# Mutations in a nanobody modeled against 2-oxoglutarate ferredoxin oxidoreductase subunit delta

The starting design is a nanobody that rests its three CDR loops and part of its framework against the target, 2-oxoglutarate ferredoxin oxidoreductase subunit delta from Eubacteriales. All structures and binding outcomes here are computed predictions, not measurements.

Target: MANALAAPKAVHIVVREGWCKGCGICVALCPKEVLSLNGSGKVAVVNPDRCVGCGRCEIHCPDFAIGIEVKKQ

Starting nanobody: EVQLVESGGGLVQPGGSLRLSCTTSTSLSIFALEGWYRQAPGKQRELVASIYSGGRTVYADSMKGRFTISRDNARNTVFLEMNNLTTEDTAVYYCNALRLPNRYRAPLYWGQGTQVTVSS

Here is the predicted structure of the unmutated complex.
Amino acid sequence: MANALAAPKAVHIVVREGWCKGCGICVALCPKEVLSLNGSGKVAVVNPDRCVGCGRCEIHCPDFAIGIEVKKQ
Amino acid sequence: EVQLVESGGGLVQPGGSLRLSCTTSTSLSIFALEGWYRQAPGKQRELVASIYSGGRTVYADSMKGRFTISRDNARNTVFLEMNNLTTEDTAVYYCNALRLPNRYRAPLYWGQGTQVTVSS
């Protein structure tokens, strides 16, 4: 039996740009550098494959503009 | 107050190269992320490249292989090296910097922009 590693997770990052006020908190907090800012200064997903589903961005977004869904594959 | 000043823009022939500089009034250590953006006439401003405090870089798909973002912490400067330029790269180029958060805020600062014109 291999180590007790789960199957690779499918992570969906949901961005509601219209709700985003550009505070930058989610971008600055992401430990895997998944997020950046688009030309309007709002959150954009630039490295989705690096996301591990930790949810820090979702928890700390005061405007609920970013969400994380984690599903097993 | 944080100030960002771009320089290095100008007129260049297709196939040519330019290096843009973005000098900050502060140490780069206060930023989580710096980036280069561009806006062509009649278009929305778009991300060109970003560099995180840890050094990882991100490039828009159309810029991959032609543009390089880098940092010089001693000079408080972020660079964008642009190679193999085409007329489609003509735009005003802006730098920005996202400050590390202090409780509830991560302020975003923008430079004034520098014009890049690619023309035969």
């Amino acid at each position: 039996m291999a180590n007790a590693l789960a199957a690779p997770k499918a992570v969906h990052i949901v961005v509601r740009e219209g709700w985003c006020k550009g505070c930058g908190i989610c971008v600055a907090l992401c430990p895997k550098e998944v997020l950046s800012l688009n030309g309007s200064g709002k959150v954009a997903v630039v490295n989705p494959d690096r996301c591990v589903g930790c949810g820090r961005c979702e928890i700390h977004c005061p405007d609920f503009a970013i969400g994380i869904e984690v599903k097993k594959q | 107050e944080v100030q960002l000043v771009e320089s290095g823009g100008g007129l260049v022939q297709p196939g040519g190269s330019l290096r843009l500089s973005c000098t900050t009034s502060t140490s780069l250590s206060i930023f989580a992320l710096e980036g280069w953006y561009r806006q062509a006439p009649g278009k929305q401003r778009e991300l060109v490249a970003s560099i995180y405090s840890g050094g990882r870089t991100v490039y828009a798909d159309s810029m991959k292989g032609r543009f390089t973002i880098s940092r010089d912490n001693a000079r408080n400067t972020v660079f964008l090296e642009m190679n193999n330029l085409t007329t489609e790269d003509t735009a005003v180029y802006y730098c920005n910097a996202l400050r590390l958060p202090n409780r509830y805020r991560a302020p975003l600062y923008w430079g004034q922009g520098t014009q890049v014109t690619v023309s035969s």

Numbering is sequential along each chain. CDR3 covers the target's helical Val27, Ala28 and Leu29, while CDR2 meets target Glu33 and the strand residues Leu35 and Ser36. Framework Tyr37 hydrogen-bonds to the backbone of target Leu37. Each mutant is built on, and compared with, the best design so far, called the template. Mutations always refer to the binder.

## p.Arg56Trp

The binder with p.Arg56Trp is predicted to underperform the template. CDR2 Arg56 forms a salt bridge with target Glu33 and lies against the like-charged Arg50. The mutant has no reliable placement, suggesting that the salt bridge outweighs the nearby repulsion.

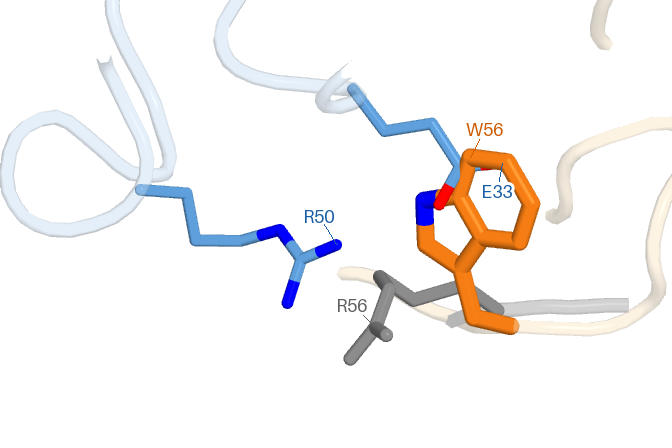
p.Arg56Trp overlaid on the template pose near target Glu33 and Arg50, with the old side chain gray, the new one orange and target residues blue. The close-ups each come from a single predicted structure, whose polar contacts are dashed; the text follows the consensus of the predictions, so the two can differ.

## p.Leu33Tyr

According to the structural model, p.Leu33Tyr decreases binding to the target. CDR1 Leu33 rests against target Ser36, whereas the mutant's position is uncertain. The larger, rigid ring may fit poorly beside the strand.

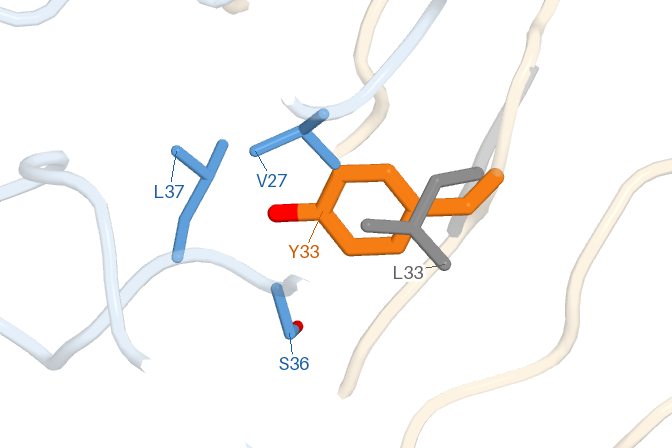
p.Leu33Tyr overlaid on the template pose near target Val27, Ser36 and Leu37.

## p.Ser50Gly

With p.Ser50Gly, the binder is expected to bind more tightly, and this mutant becomes the template. CDR2 loses its hydrogen bond to target Ser36, and binder Leu98 leaves target Gly24. These losses do not explain the gain.

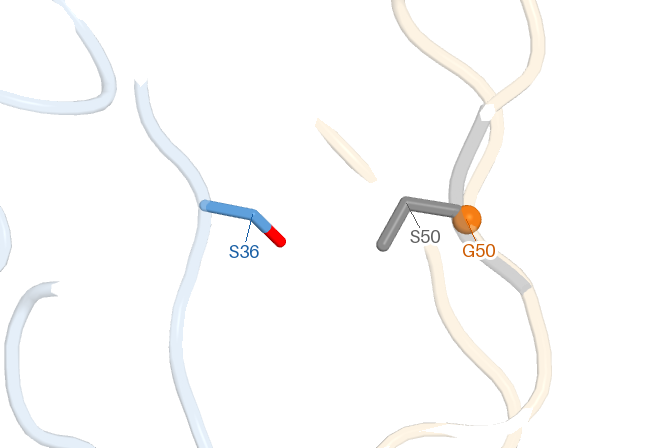
p.Ser50Gly beside target Ser36.

## p.Leu98Val

The binder with p.Leu98Val falls short of the template in predicted binding. CDR3 Leu98 spans target Val27, Ala28 and Leu37. The mutant cannot be placed with confidence, perhaps because valine is too short for this hydrophobic patch.

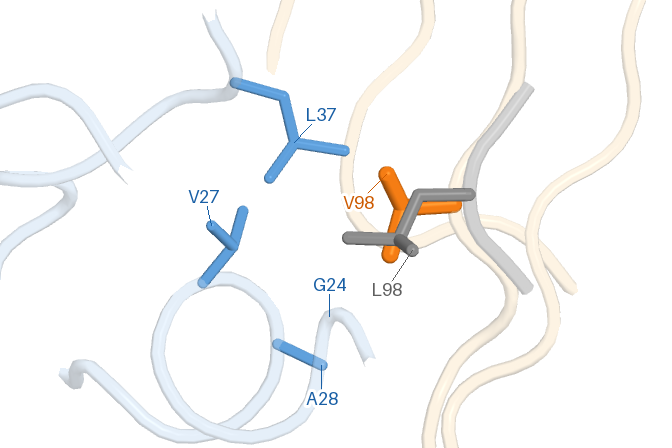
p.Leu98Val near target Gly24, Val27, Ala28 and Leu37.

## p.Tyr52Thr

In the model, p.Tyr52Thr sharply decreases binding. CDR2 Tyr52 lies against target Glu33 and hydrogen-bonds to the backbone of Glu33 and Leu35. Threonine probably cannot hold its hydroxyl far enough out, and no dependable complex emerges.

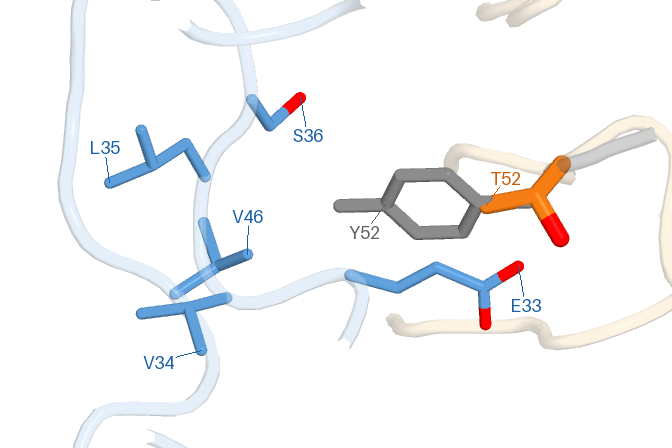
p.Tyr52Thr overlaid on the template pose near target Glu33, Leu35 and Ser36.

## p.Glu34Gln and p.Tyr52Phe

With p.Glu34Gln and p.Tyr52Phe, the binder is expected to bind much less tightly, and its placement is unresolved. CDR1 Glu34 has no persistent target contact. Phenylalanine keeps the ring at position 52 but lacks the hydroxyl, a plausible cause that cannot be separated from the loss of charge at 34.

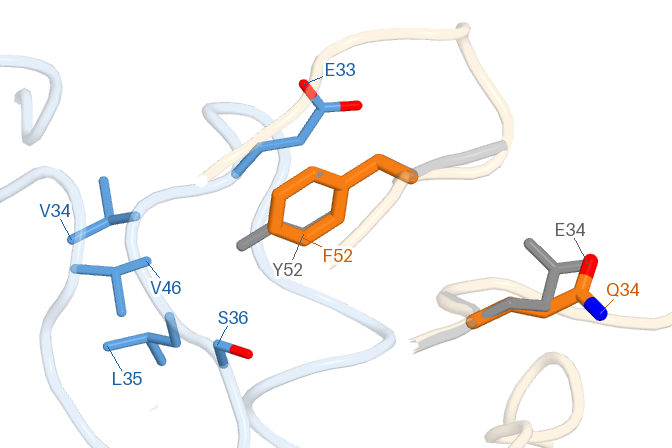
p.Glu34Gln and p.Tyr52Phe overlaid on the template pose near target Glu33, Leu35 and Ser36.

## p.Leu98Pro

The binder with p.Leu98Pro is predicted to underperform the template by a wide margin. Proline lacks leucine's reach toward target Val27, Ala28 and Leu37, and may also distort the base of CDR3. The model finds no convincing arrangement.

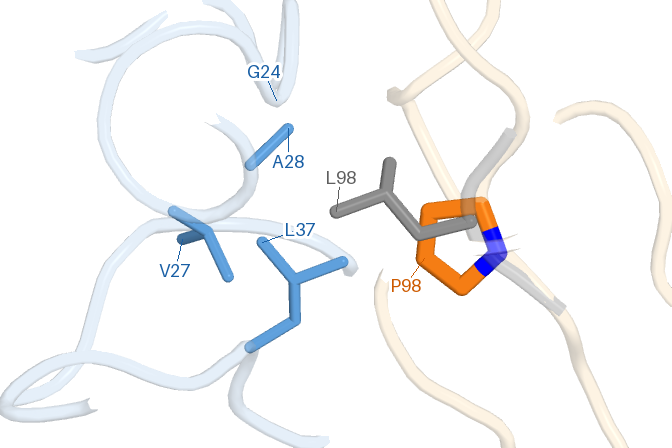
p.Leu98Pro overlaid on the template pose near target Val27, Ala28 and Leu37.

## p.Gly54Ser

According to the structural model, p.Gly54Ser increases binding, and it is carried forward. CDR2 Gly54 only grazes target Glu33, whereas serine hydrogen-bonds to it. A small hydroxyl donor appears well suited to this acidic residue.

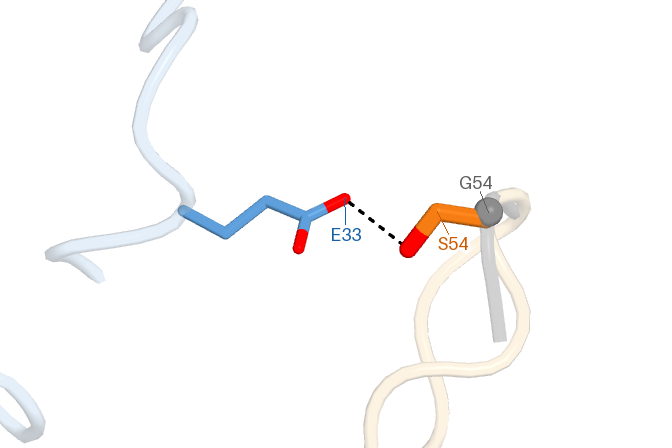
p.Gly54Ser beside target Glu33.

## p.Arg56Tyr and p.Ala106Leu

With p.Arg56Tyr and p.Ala106Leu, the binder is expected to bind far less tightly. In the template, Arg56 engages target Glu33 through both a salt bridge and a backbone hydrogen bond. CDR3 Ala106 sits against target Gly24 and shares a backbone hydrogen bond with Cys23. The mutant's orientation is uncertain, and lost charge, crowding by leucine or both could be responsible.

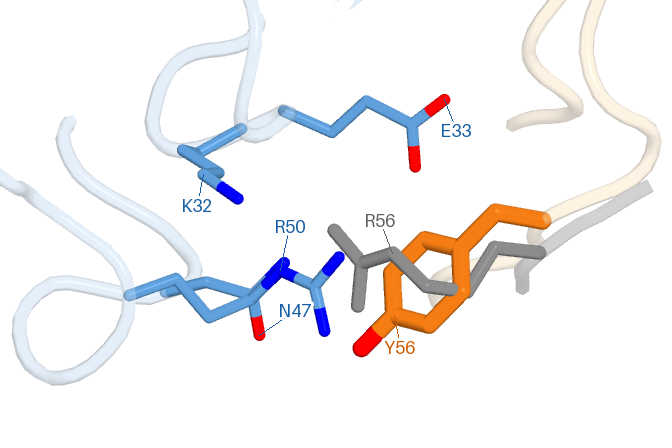
p.Arg56Tyr near target Lys32, Glu33, Asn47 and Arg50.

## p.Gly50Thr

The binder with p.Gly50Thr is predicted to outbind the template and replaces it. Where glycine makes no lasting contact, threonine both hydrogen-bonds to and presses against target Ser36. Binder Leu33 shifts from target Ser36 to Val27, and binder Val58 meets target Val46. Because serine also forms the hydrogen bond yet ranks below glycine, the added packing is the likelier benefit.

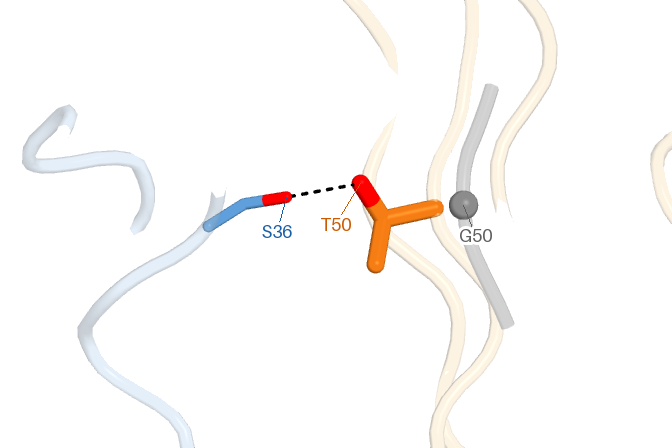
p.Gly50Thr beside target Ser36.

## p.Tyr52Lys

In the model, p.Tyr52Lys greatly decreases binding and leaves the complex poorly defined. Although its charge complements target Glu33, flexible lysine seems unable to reproduce tyrosine's ring packing and hydrogen bonds to the Glu33 and Leu35 backbone.

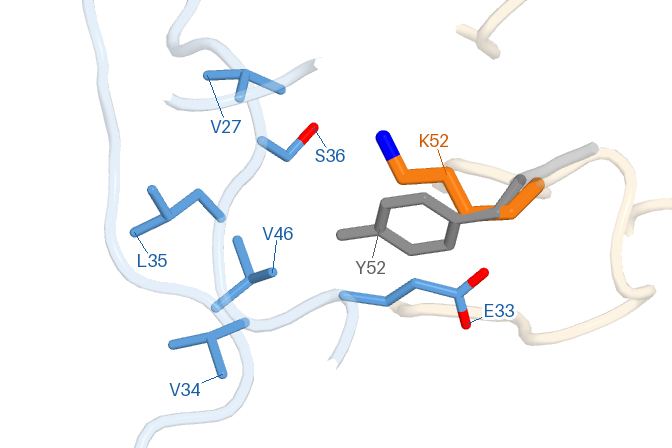
p.Tyr52Lys overlaid on the template pose near target Glu33, Leu35 and Ser36.

## p.Tyr52Leu and p.Ser54Asn

With p.Tyr52Leu and p.Ser54Asn, the binder is expected to bind much less tightly. Both original residues hydrogen-bond to target Glu33. Leucine has no polar side-chain group, and asparagine changes the donor's reach. No trustworthy placement results, and this mutant alone cannot apportion the loss.

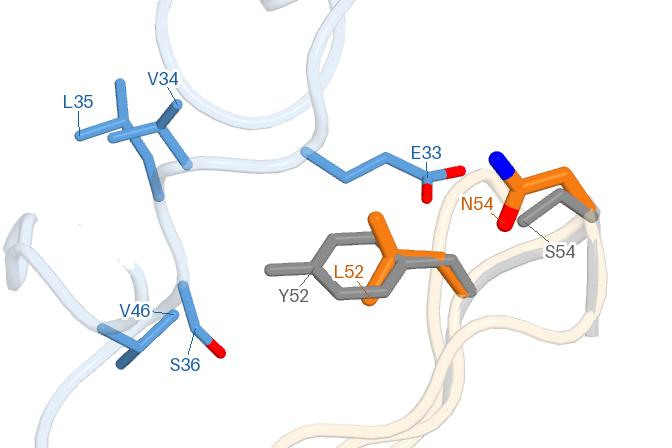
p.Tyr52Leu and p.Ser54Asn overlaid on the template pose near target Glu33, Leu35 and Ser36.

## p.Arg56Ile and p.Leu98Phe

The binder with p.Arg56Ile and p.Leu98Phe falls far below the template in predicted binding. Isoleucine cannot form the salt bridge to target Glu33, and phenylalanine may be too bulky beside target Val27, Ala28 and Leu37. Either could account for the unsettled complex.

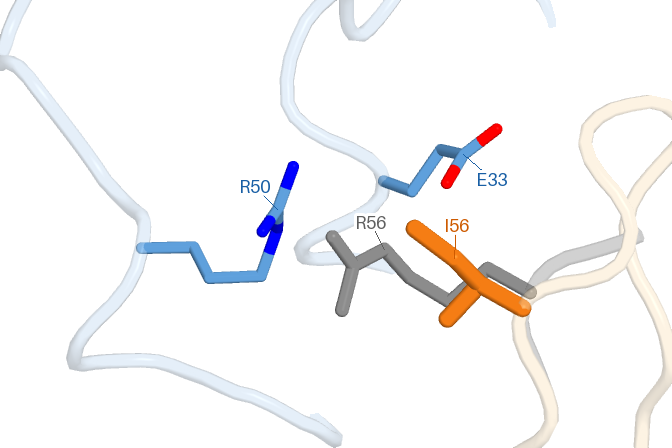
p.Arg56Ile overlaid on the template pose near target Glu33 and Arg50.

## p.Leu108Phe

According to the structural model, p.Leu108Phe strongly decreases binding. Phenylalanine keeps this CDR3 position in contact with target Leu37, but binder Leu98 loses its own contact there. The ring may crowd the site, though the contacts do not account for so large a drop.

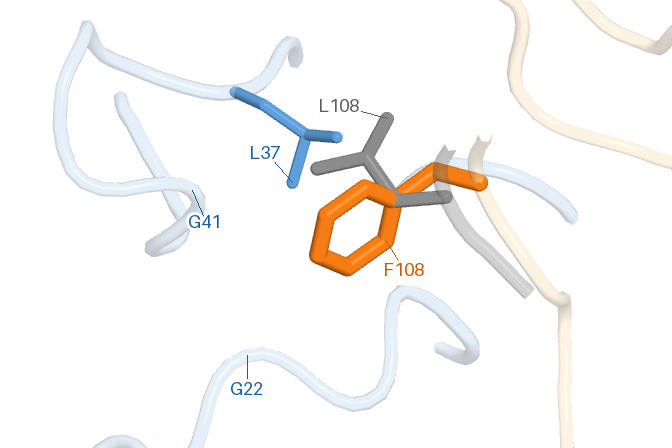
p.Leu108Phe near target Gly22, Leu37 and Gly41.

## p.Pro101Leu and p.Leu108Val

With p.Pro101Leu and p.Leu108Val, the binder is expected to bind more tightly, and both mutations are kept. Val108 still touches target Leu37, while Leu101 gives up proline's contact with target Ala28. Binder Leu100 now covers target Ala28 and Leu29, and binder Arg103 reaches target His60. Binder Leu98 loses target Leu37, and the backbone bond between binder Ala106 and target Cys23 disappears. CDR3 appears to resettle favorably, but neither mutation can be credited alone.

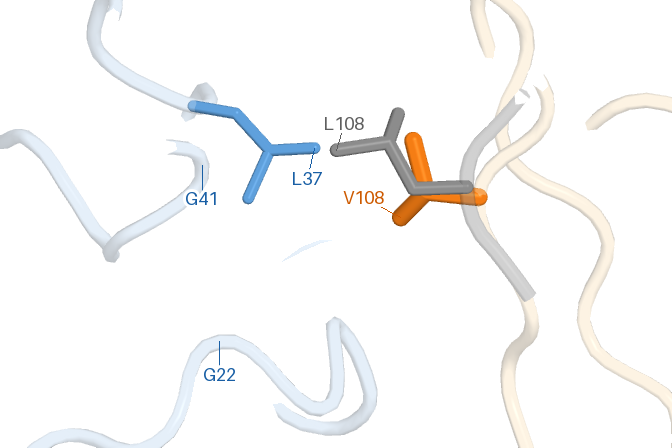
p.Leu108Val near target Gly22, Leu37 and Gly41.

## p.Tyr52Leu

The binder with p.Tyr52Leu is predicted to underperform the template severely, with no well-defined binding mode. Leucine cannot supply tyrosine's hydrogen bonds to the backbone of target Glu33 and Leu35. This mutation is thus enough for a large predicted loss without p.Ser54Asn.

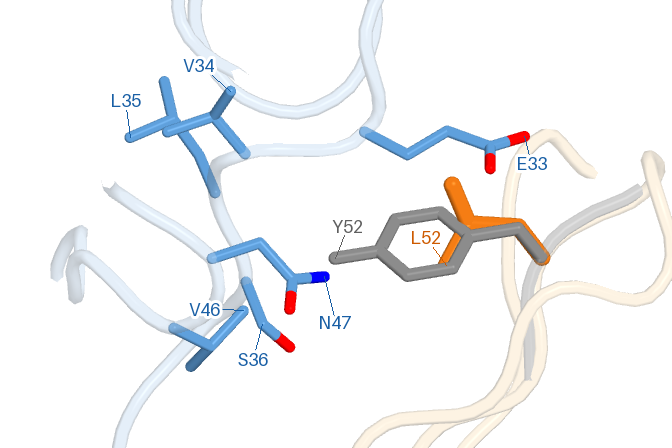
p.Tyr52Leu overlaid on the template pose near target Glu33, Leu35 and Ser36.

## Final design

The best design carries p.Ser50Thr, p.Gly54Ser, p.Pro101Leu and p.Leu108Val relative to the start. Its interface is confidently modeled, and its predicted binding is far stronger.

Final nanobody: EVQLVESGGGLVQPGGSLRLSCTTSTSLSIFALEGWYRQAPGKQRELVATIYSSGRTVYADSMKGRFTISRDNARNTVFLEMNNLTTEDTAVYYCNALRLLNRYRAPVYWGQGTQVTVSS

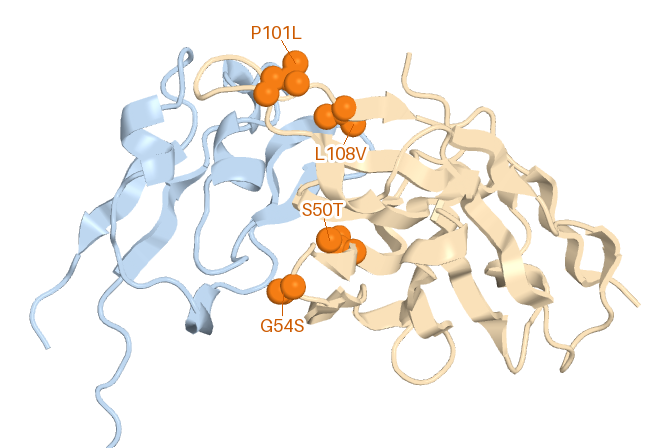
The final complex, with the target pale blue, the binder pale orange and side chains that differ from the start as orange spheres.

## What the predictions favor

Around target Glu33, the predictions favor a polar CDR2: Tyr52 for ring packing and hydrogen bonds to the target backbone, Ser54 as a small donor, and Arg56 for the salt bridge. Target Ser36 is best matched by binder Thr50, which combines a hydroxyl with close packing. Framework Tyr37 and Arg45 bond to the backbone of target Leu37 and Gly39, respectively, but remain untested.

The target's hydrophobic surface appears to suit moderately sized aliphatic side chains: binder Leu33 against Val27, Leu98 against Val27 and Ala28, Leu100 against Ala28 and Leu29, and Val108 against Leu37. Val108 is supported only together with Leu101. The predictions argue against replacing Tyr52, removing the charge at 56, shortening Leu98, or placing aromatic rings at 33 or 108.